The binder covers a largely helical face of the P27 family phage terminase small subunit from Eubacteriales, where aliphatic and aromatic side chains lie between charged ones. The sequence used may be a single domain of the protein. The binder is a 94-residue minibinder that contacts this face through two helices. All structures and outcomes here are computed, not measured, so any statement about binding is a prediction.

Target sequence: MAGQRGRPPKQKVKIKEILSYIEQLPDDNDIKLRLTPDKMIRFRRYIEELQYLEYTIVNLKADIEKNGQIEIYKNGSQETRRANPALTTYVDVVKTYNQLFRQASEILRGTEIDIEKNWM

Starting binder: GSDIEKLFELFIVLFGATLQIFKIFEEIFSIYEELEELEEKEELSEEEEERREELKREYRRLQRIALVINAVIRALQDEIEEIVEEIEEEIEEE

In silico complex, binder last:
């Protein structure tokens, strides 16, 4: 999948600085990473949920593009103007995605503890 | 509005980063397993010693890539949170 190079220009500058930090890290770190089957299973389950939410986010964004942020809400024969429910749901799903990704990252933290220290 | 588009553009990048970190994690786990198998042997052949050193180099390379991707992910998450707050304020003003 080639989406990795289509980033907006604003992110391009920030990523370049981060890559610079990587080049400065020492090459001779010992390999002490200890992964357990339990951690791998838990991480894989988070990734599966994240992928499902990605699909949901794409569909909700498409709804907003088609129907706009204000939609005519029908209740029987009555019509009212309201925020598109897809917009509210989109925001909620985005927040859930972000929270789940942070939780998945915490699983990796015990595996990559020196990585986190190097970014402080 | 433009906030929705900005948020989606960040998510496209985040989706790609999520896939990459998962692939890297699986590769790191596979290397770790092979290194453990080599470590359990009393003696290694010359080929096995070369393989062990190759695996260590690849593990370090993958760790460095993971550091970059994790930093990108954290920066994206911070920016996403800011945009989400702006959108939530717009919704509440209605």
């Amino acid at each position: 999948m080639a989406g990795q190079r289509g980033r907006p220009p604003k992110q391009k500058v920030k990523i370049k600085e981060i890559l610079s930090y990587i080049e400065q890290l020492p090459d001779d770190n010992d390999i002490k990473l200890r992964l357990t089957p339990d951690k791998m299973i838990r991480f894989r389950r988070y990734i599966e949920e994240l992928q499902y939410l990605e699909y949901t986010i794409v569909n909700l964004k498409a709804d907003i593009e088609k129907n706009g942020q204000i939609e005519i809400y029908k209740n029987g024969s009555q019509e009212t103007r309201r925020a598109n429910p897809a917009l509210t749901t989109y925001v909620d799903v985005v927040k859930t995605y972000n929270q789940l990704f942070r939780q998945a990252s915490e699983i990796l933290r015990g595996t990559e503890i020196d990585i986190e220290k190097n970014w402080m | 509005g433009s906030d929705i588009e900005k948020l989606f553009e960040l998510f496209i990048v985040l989706f790609g980063a999520t896939l990459q970190i998962f692939k890297i994690f699986e590769e790191i786990f596979s290397i770790y397993e092979e290194l453990e198998e080599l470590e359990e042997k009393e003696e290694l052949s010359e080929e096995e010693e070369e393989r062990r050193e190759e695996l260590k180099r690849e593990y370090r390379r993958l760790q460095r890539i993971a550091l970059v991707i994790n930093a990108v992910i954290r920066a994206l998450q911070d920016e996403i949170e800011e945009i989400v707050e702006e959108i939530e304020e717009e919704i509440e003003e209605e």

Each round makes substitutions in the template, the best design so far, and is judged against it.

Round 1 tests N70E, which matches the template in silico. Binder N70, on helix 2, only grazes target S105 and W119. The variant cannot be placed with confidence, so what the glutamate touches is unknown, and the template stays.

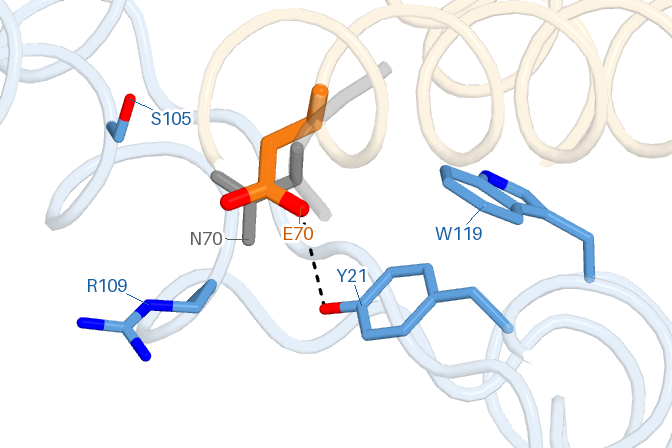
N70E beside target S105, R109 and W119, with the old side chain gray, the new one orange and target residues blue. Here and below, any dashes link polar atoms that lie close in one sampled model; a bond that most other predictions lack is treated as absent in the text.

In round 2, F8I underperforms in silico. Binder F8, on helix 1, rests against target V58 and K61, whereas the variant has no reliable placement. A shorter, branched side chain may fail to cover the surface that the ring spans.

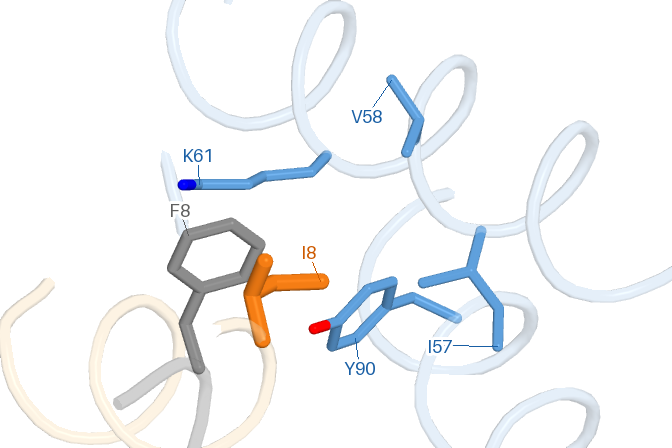
F8I with target V58, K61 and Y90.

F29M, in round 3, performs on a par with the template. The pose shifts, and this helix 1 position trades target L35 for M40. One hydrophobic contact seems to stand in for another, and the substitution is not kept.

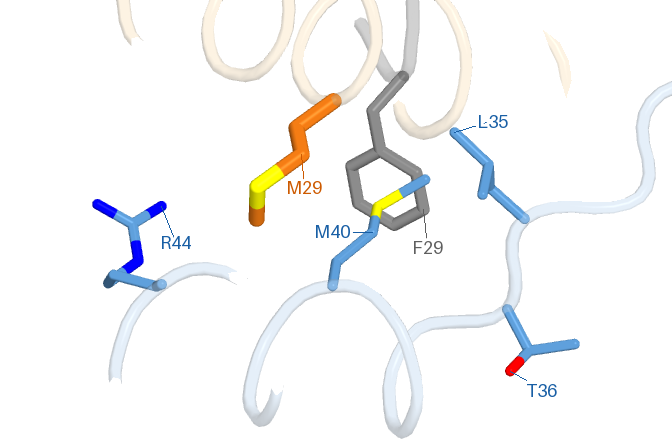
F29M with target L35, M40 and R44.

Round 4 introduces I80W, and the design underperforms. Binder I80, on helix 2, makes only glancing contact with target V94. Tryptophan may be too bulky here, although the modelled pose is too uncertain to show a clash.

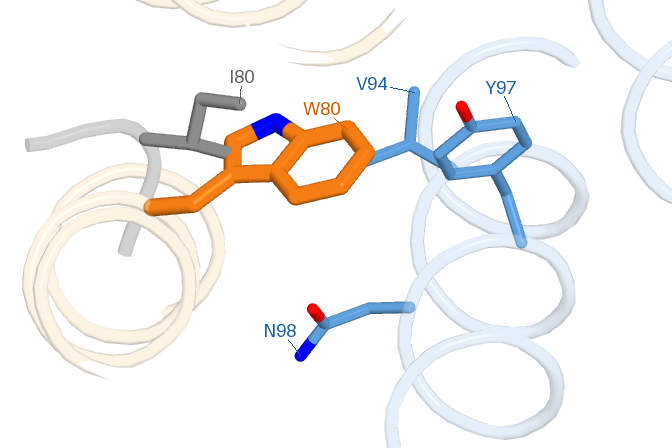
I80W with target V94, Y97 and N98.

With K6E, round 5 comes out level in silico. Binder K6, on helix 1, has no stable partner, while the glutamate forms a salt bridge with target R7 and lies against K10. The shifted pose also adds contacts with target P37, F43 and I47. These gains bring no clear advantage, and K6 remains.

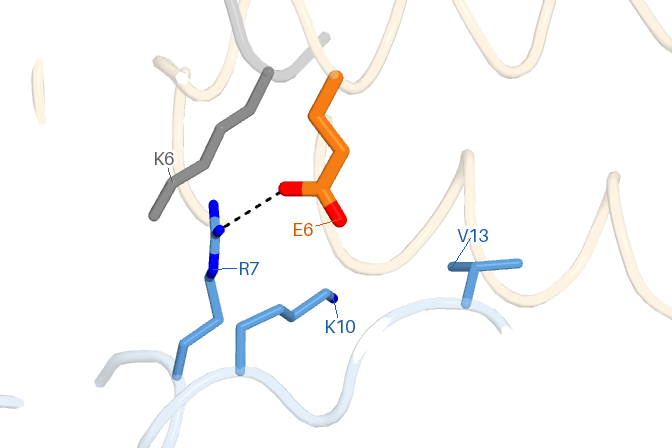
K6E with target R7 and K10.

Round 6 combines L7M+L35F on helix 1, with essentially no change in performance. Methionine keeps the leucine's contacts with target Y90 and V94, and binder position 35, previously unengaged, reaches target W119. As the pose moves, binder I4 gains target Q69 and binder F29 loses target L35. Neither substitution is retained.

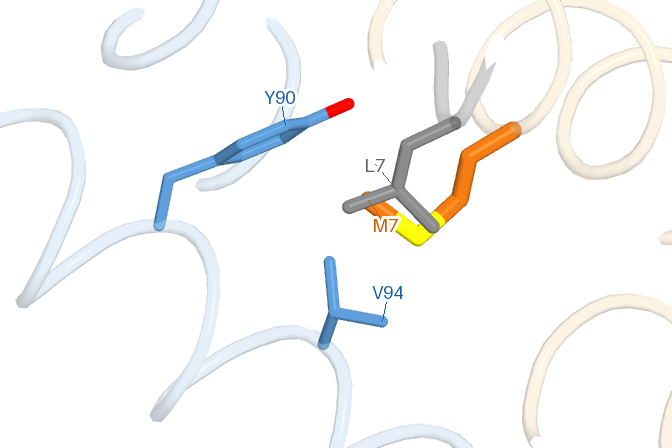
L7M with target Y90 and V94.

E9L, in round 7, outperforms the template by a wide margin in silico. Binder E9, on helix 1, touches target P8, yet the leucine has no lasting partner. The pose shifts so that binder F8 meets target I64 and E65, and binder I4 meets Q69. Binder E5 loses its salt bridge to target K61 but also leaves the like charge of E65, and binder L7 loses V94. The benefit probably comes indirectly, from this reseating of helix 1. E9L enters the template.

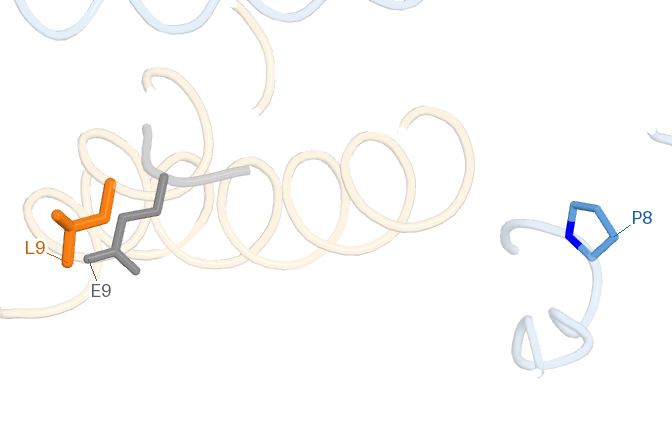
E9L with target P8.

In round 8, F11Y underperforms heavily. The tyrosine on helix 1 contacts the same target residues as the phenylalanine, I57, V94 and Y97, but binder F8 loses target I64 and E65. The added hydroxyl may be poorly accommodated in this nonpolar patch.

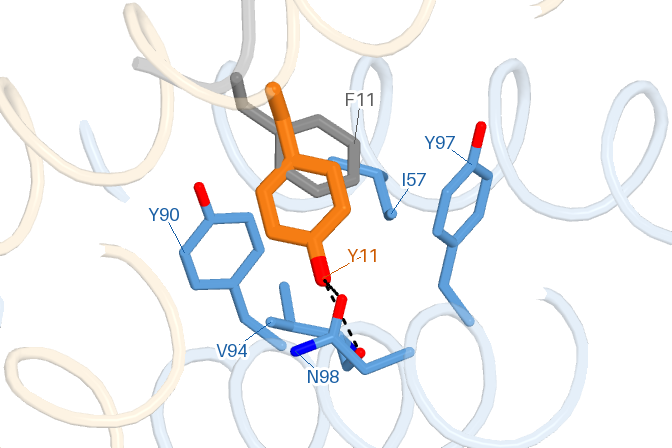
F11Y with target I57, V94 and Y97.

Round 9 tests E81Y, which also underperforms by a wide margin. Binder E81, on helix 2, forms salt bridges with target K10 and R102. Tyrosine cannot supply that charge pairing, a plausible cause, though the variant's placement is unreliable.

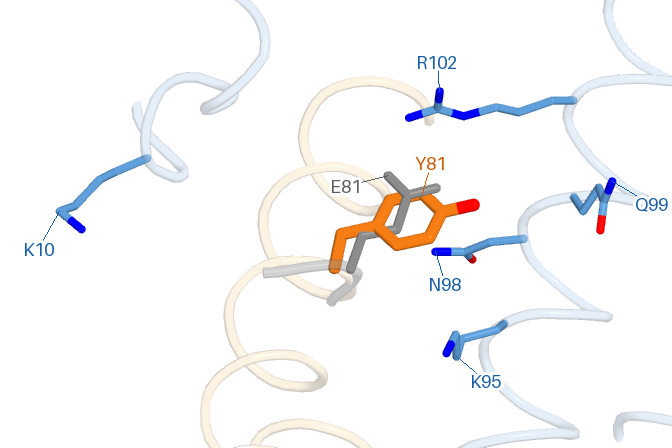
E81Y with target K10, N98 and R102.

F29M+E81D underperforms in silico in round 10. Binder position 29 keeps target M40 and exchanges R44 for P37. The shorter acid at binder position 81 keeps target R102 and hydrogen-bonds to N98, but loses K10. The pose shifts, and binder F8 leaves target I64, E65 and Y90. This round alone cannot divide the loss between the substitutions.

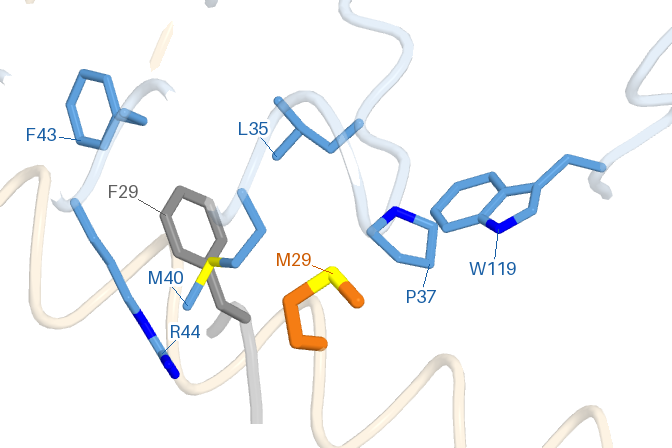
F29M with target P37, M40 and R44.

Round 11 brings F15Y, and the design underperforms sharply. Binder F15, on helix 1, lies against target E54, I57 and Y97. Tyrosine trades I57 for Q51 and makes a backbone hydrogen bond with Y97. In the altered pose, binder F8 loses target I64 and E65, and binder F11 loses V94. The polar gain apparently fails to repay the lost packing.

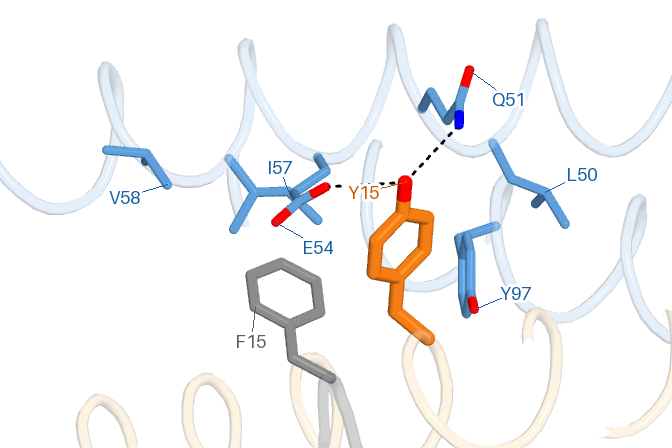
F15Y with target Q51, E54, I57 and Y97.

F22R, in round 12, underperforms by a large margin. Arginine preserves this helix 1 position's contact with target I47 and adds a hydrogen bond to Q51, but the pose moves and binder F8 loses target I64, E65 and Y90. A charged group probably suits this hydrophobic stretch poorly.

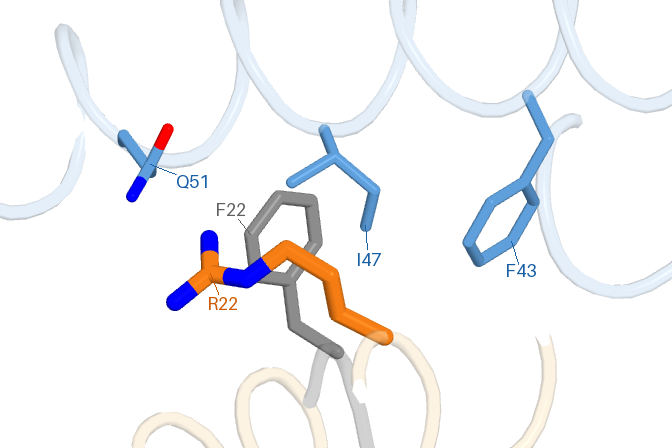
F22R with target F43, I47 and Q51.

In round 13, F11I outperforms the template in silico. Isoleucine keeps target V94 and gives up I57 and Y97. Further along, binder I21 and F22 gain target F101 and binder F25 gains I115, while binder L67 loses I113 and I115. Read alongside F11Y, this suggests that a compact, nonpolar side chain lets helix 1 settle better. F11I is carried forward.

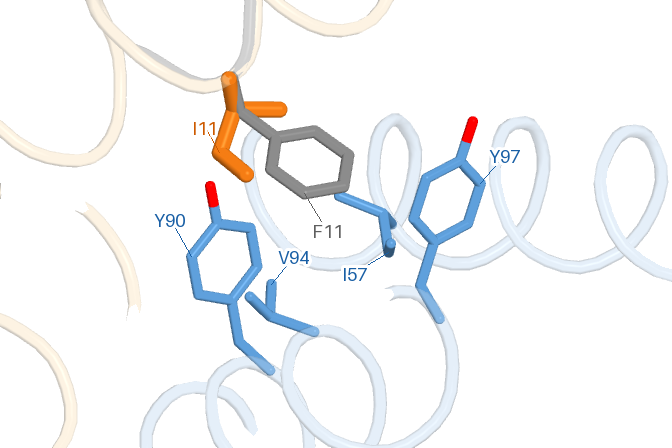
F11I with target I57, V94 and Y97.

Round 14 tests E81D alone, and it underperforms strongly. Aspartate again pairs with target R102 and N98 without reaching K10. The pose shifts, costing binder T18 its hydrogen bonds to target E54 and Y97, and binder F8 its contact with I64, despite new packing elsewhere. Together with E81Y, this suggests that glutamate's length matters as well as its charge.

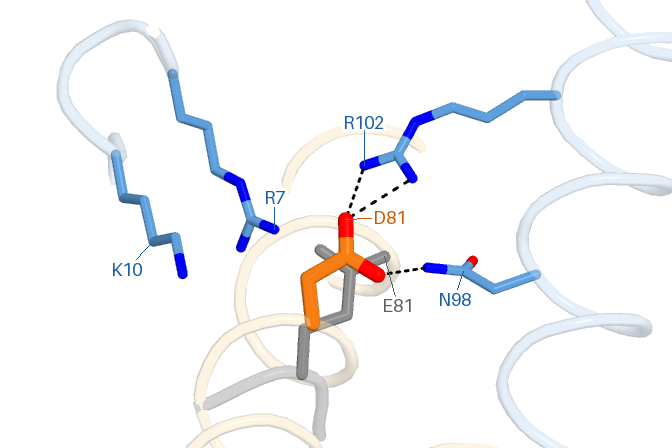
E81D with target K10, N98 and R102.

With F8R+F29V, round 15 underperforms severely in silico. In the template, binder F8 contacts target K61, I64 and Y90, and binder F29 contacts target L35, M40 and F43. The variant yields no dependable pose. Losing a ring at both ends of this hydrophobic strip may be responsible, but the effects cannot be separated.

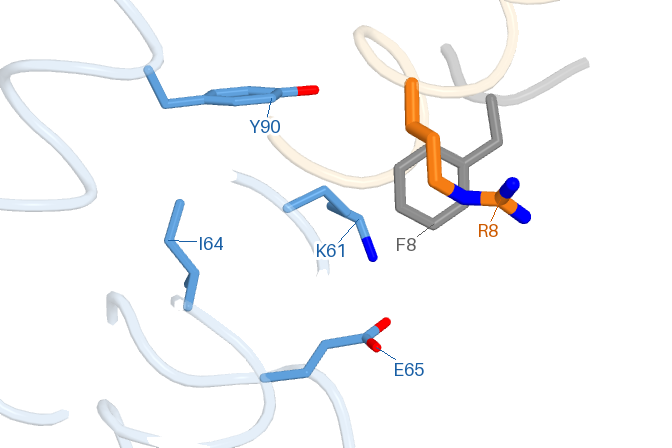
F8R with target K61, I64 and Y90.

Round 16 returns to N70E, which performs about as well as the current template. Binder N70 now lies against target I115 and hydrogen-bonds to its backbone. Glutamate instead hydrogen-bonds to target S105 and forms a salt bridge with R109, while helix 1 loses contacts with target F101, I113 and I115. Gains and losses seem to cancel, and N70 stays.

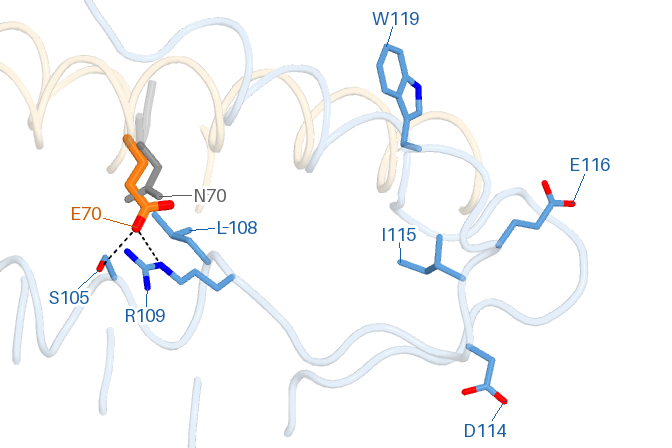
N70E with target S105, R109 and I115.

F25I+Q63Y outperforms the template in silico in round 17. On helix 1, isoleucine keeps target F43 and L108 and exchanges I113 and I115 for M40. On helix 2, tyrosine replaces a hydrogen bond to the backbone of target E112 with packing against L33. Binder F22, I28 and F29 gain target F43, L35 and P37, respectively, although some contacts go, including binder T18's hydrogen bond to E54. Better coverage of the target's hydrophobic loop may explain the result. Neither substitution can be credited alone, and both are kept.

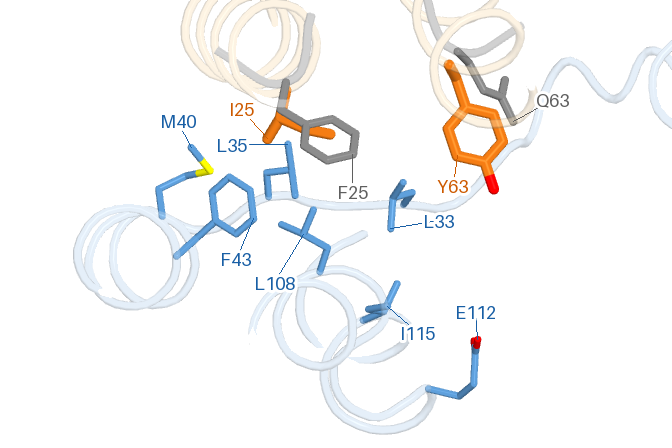
F25I+Q63Y with target L33, M40, F43, L108 and E112.

In round 18, E94L underperforms in silico. The binder's C-terminal glutamate only brushes target I70 and A83, whereas leucine lies against both and against R82. However, binder F8 loses target I64, and binder Y59 and Y63 lose their links to L33. The added terminal packing may not offset these losses, and E94 remains.

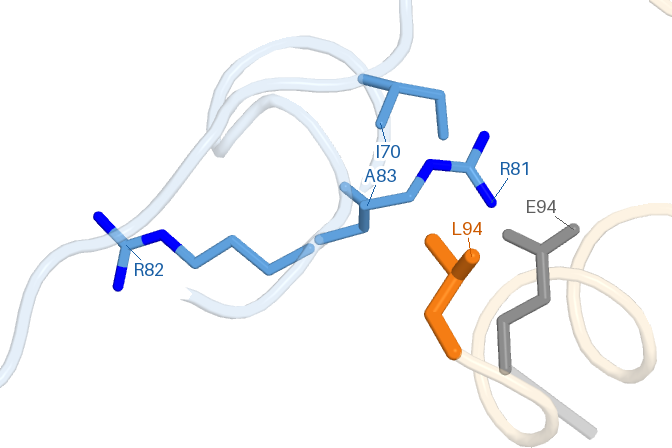
E94L with target I70, R82 and A83.

The best design overall is that of round 17, carrying E9L+F11I+F25I+Q63Y. It far outperforms the starting binder in silico, and its interface is predicted with confidence.

Final binder: GSDIEKLFLLIIVLFGATLQIFKIIEEIFSIYEELEELEEKEELSEEEEERREELKREYRRLYRIALVINAVIRALQDEIEEIVEEIEEEIEEE

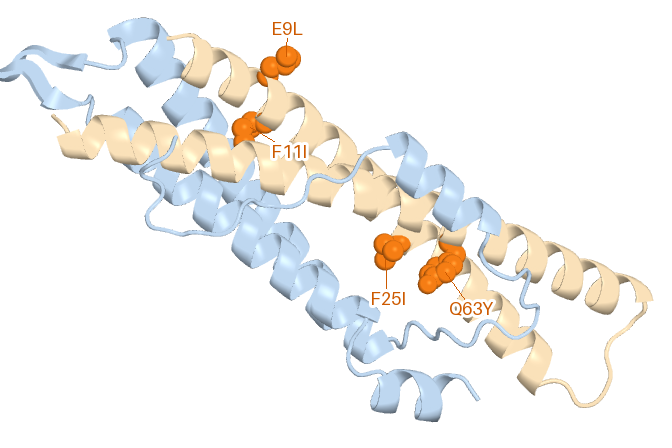
The final complex, with the target pale blue, the binder pale orange and side chains that differ from the start as orange spheres.

The predictions favor a long nonpolar strip on binder helix 1. They support phenylalanine at position 8 against target K61, I64 and Y90, at 15 against E54, I57 and Y97, and at 22 against F43, I47 and L50. Compact isoleucine is preferred at binder position 11, facing target V94, and leucine at 9 appears to help indirectly. At the far end, binder I25 and Y63 are favored as a pair, covering target M40, F43, L108 and L33, while binder position 29 accepts phenylalanine or methionine. On helix 2, position 81 favors glutamate, which in the final model pairs with target R102 and N98.

The predictions disfavor added hydroxyls at binder positions 11 and 15, arginine at 22, isoleucine at 8, tryptophan at 80, aspartate or tyrosine at 81, and leucine at 94. New salt bridges from positions 6 and 70 bring no clear computed gain. Many underperforming variants pull binder F8 away from target I64, so the models favor preserving that seating over adding isolated contacts.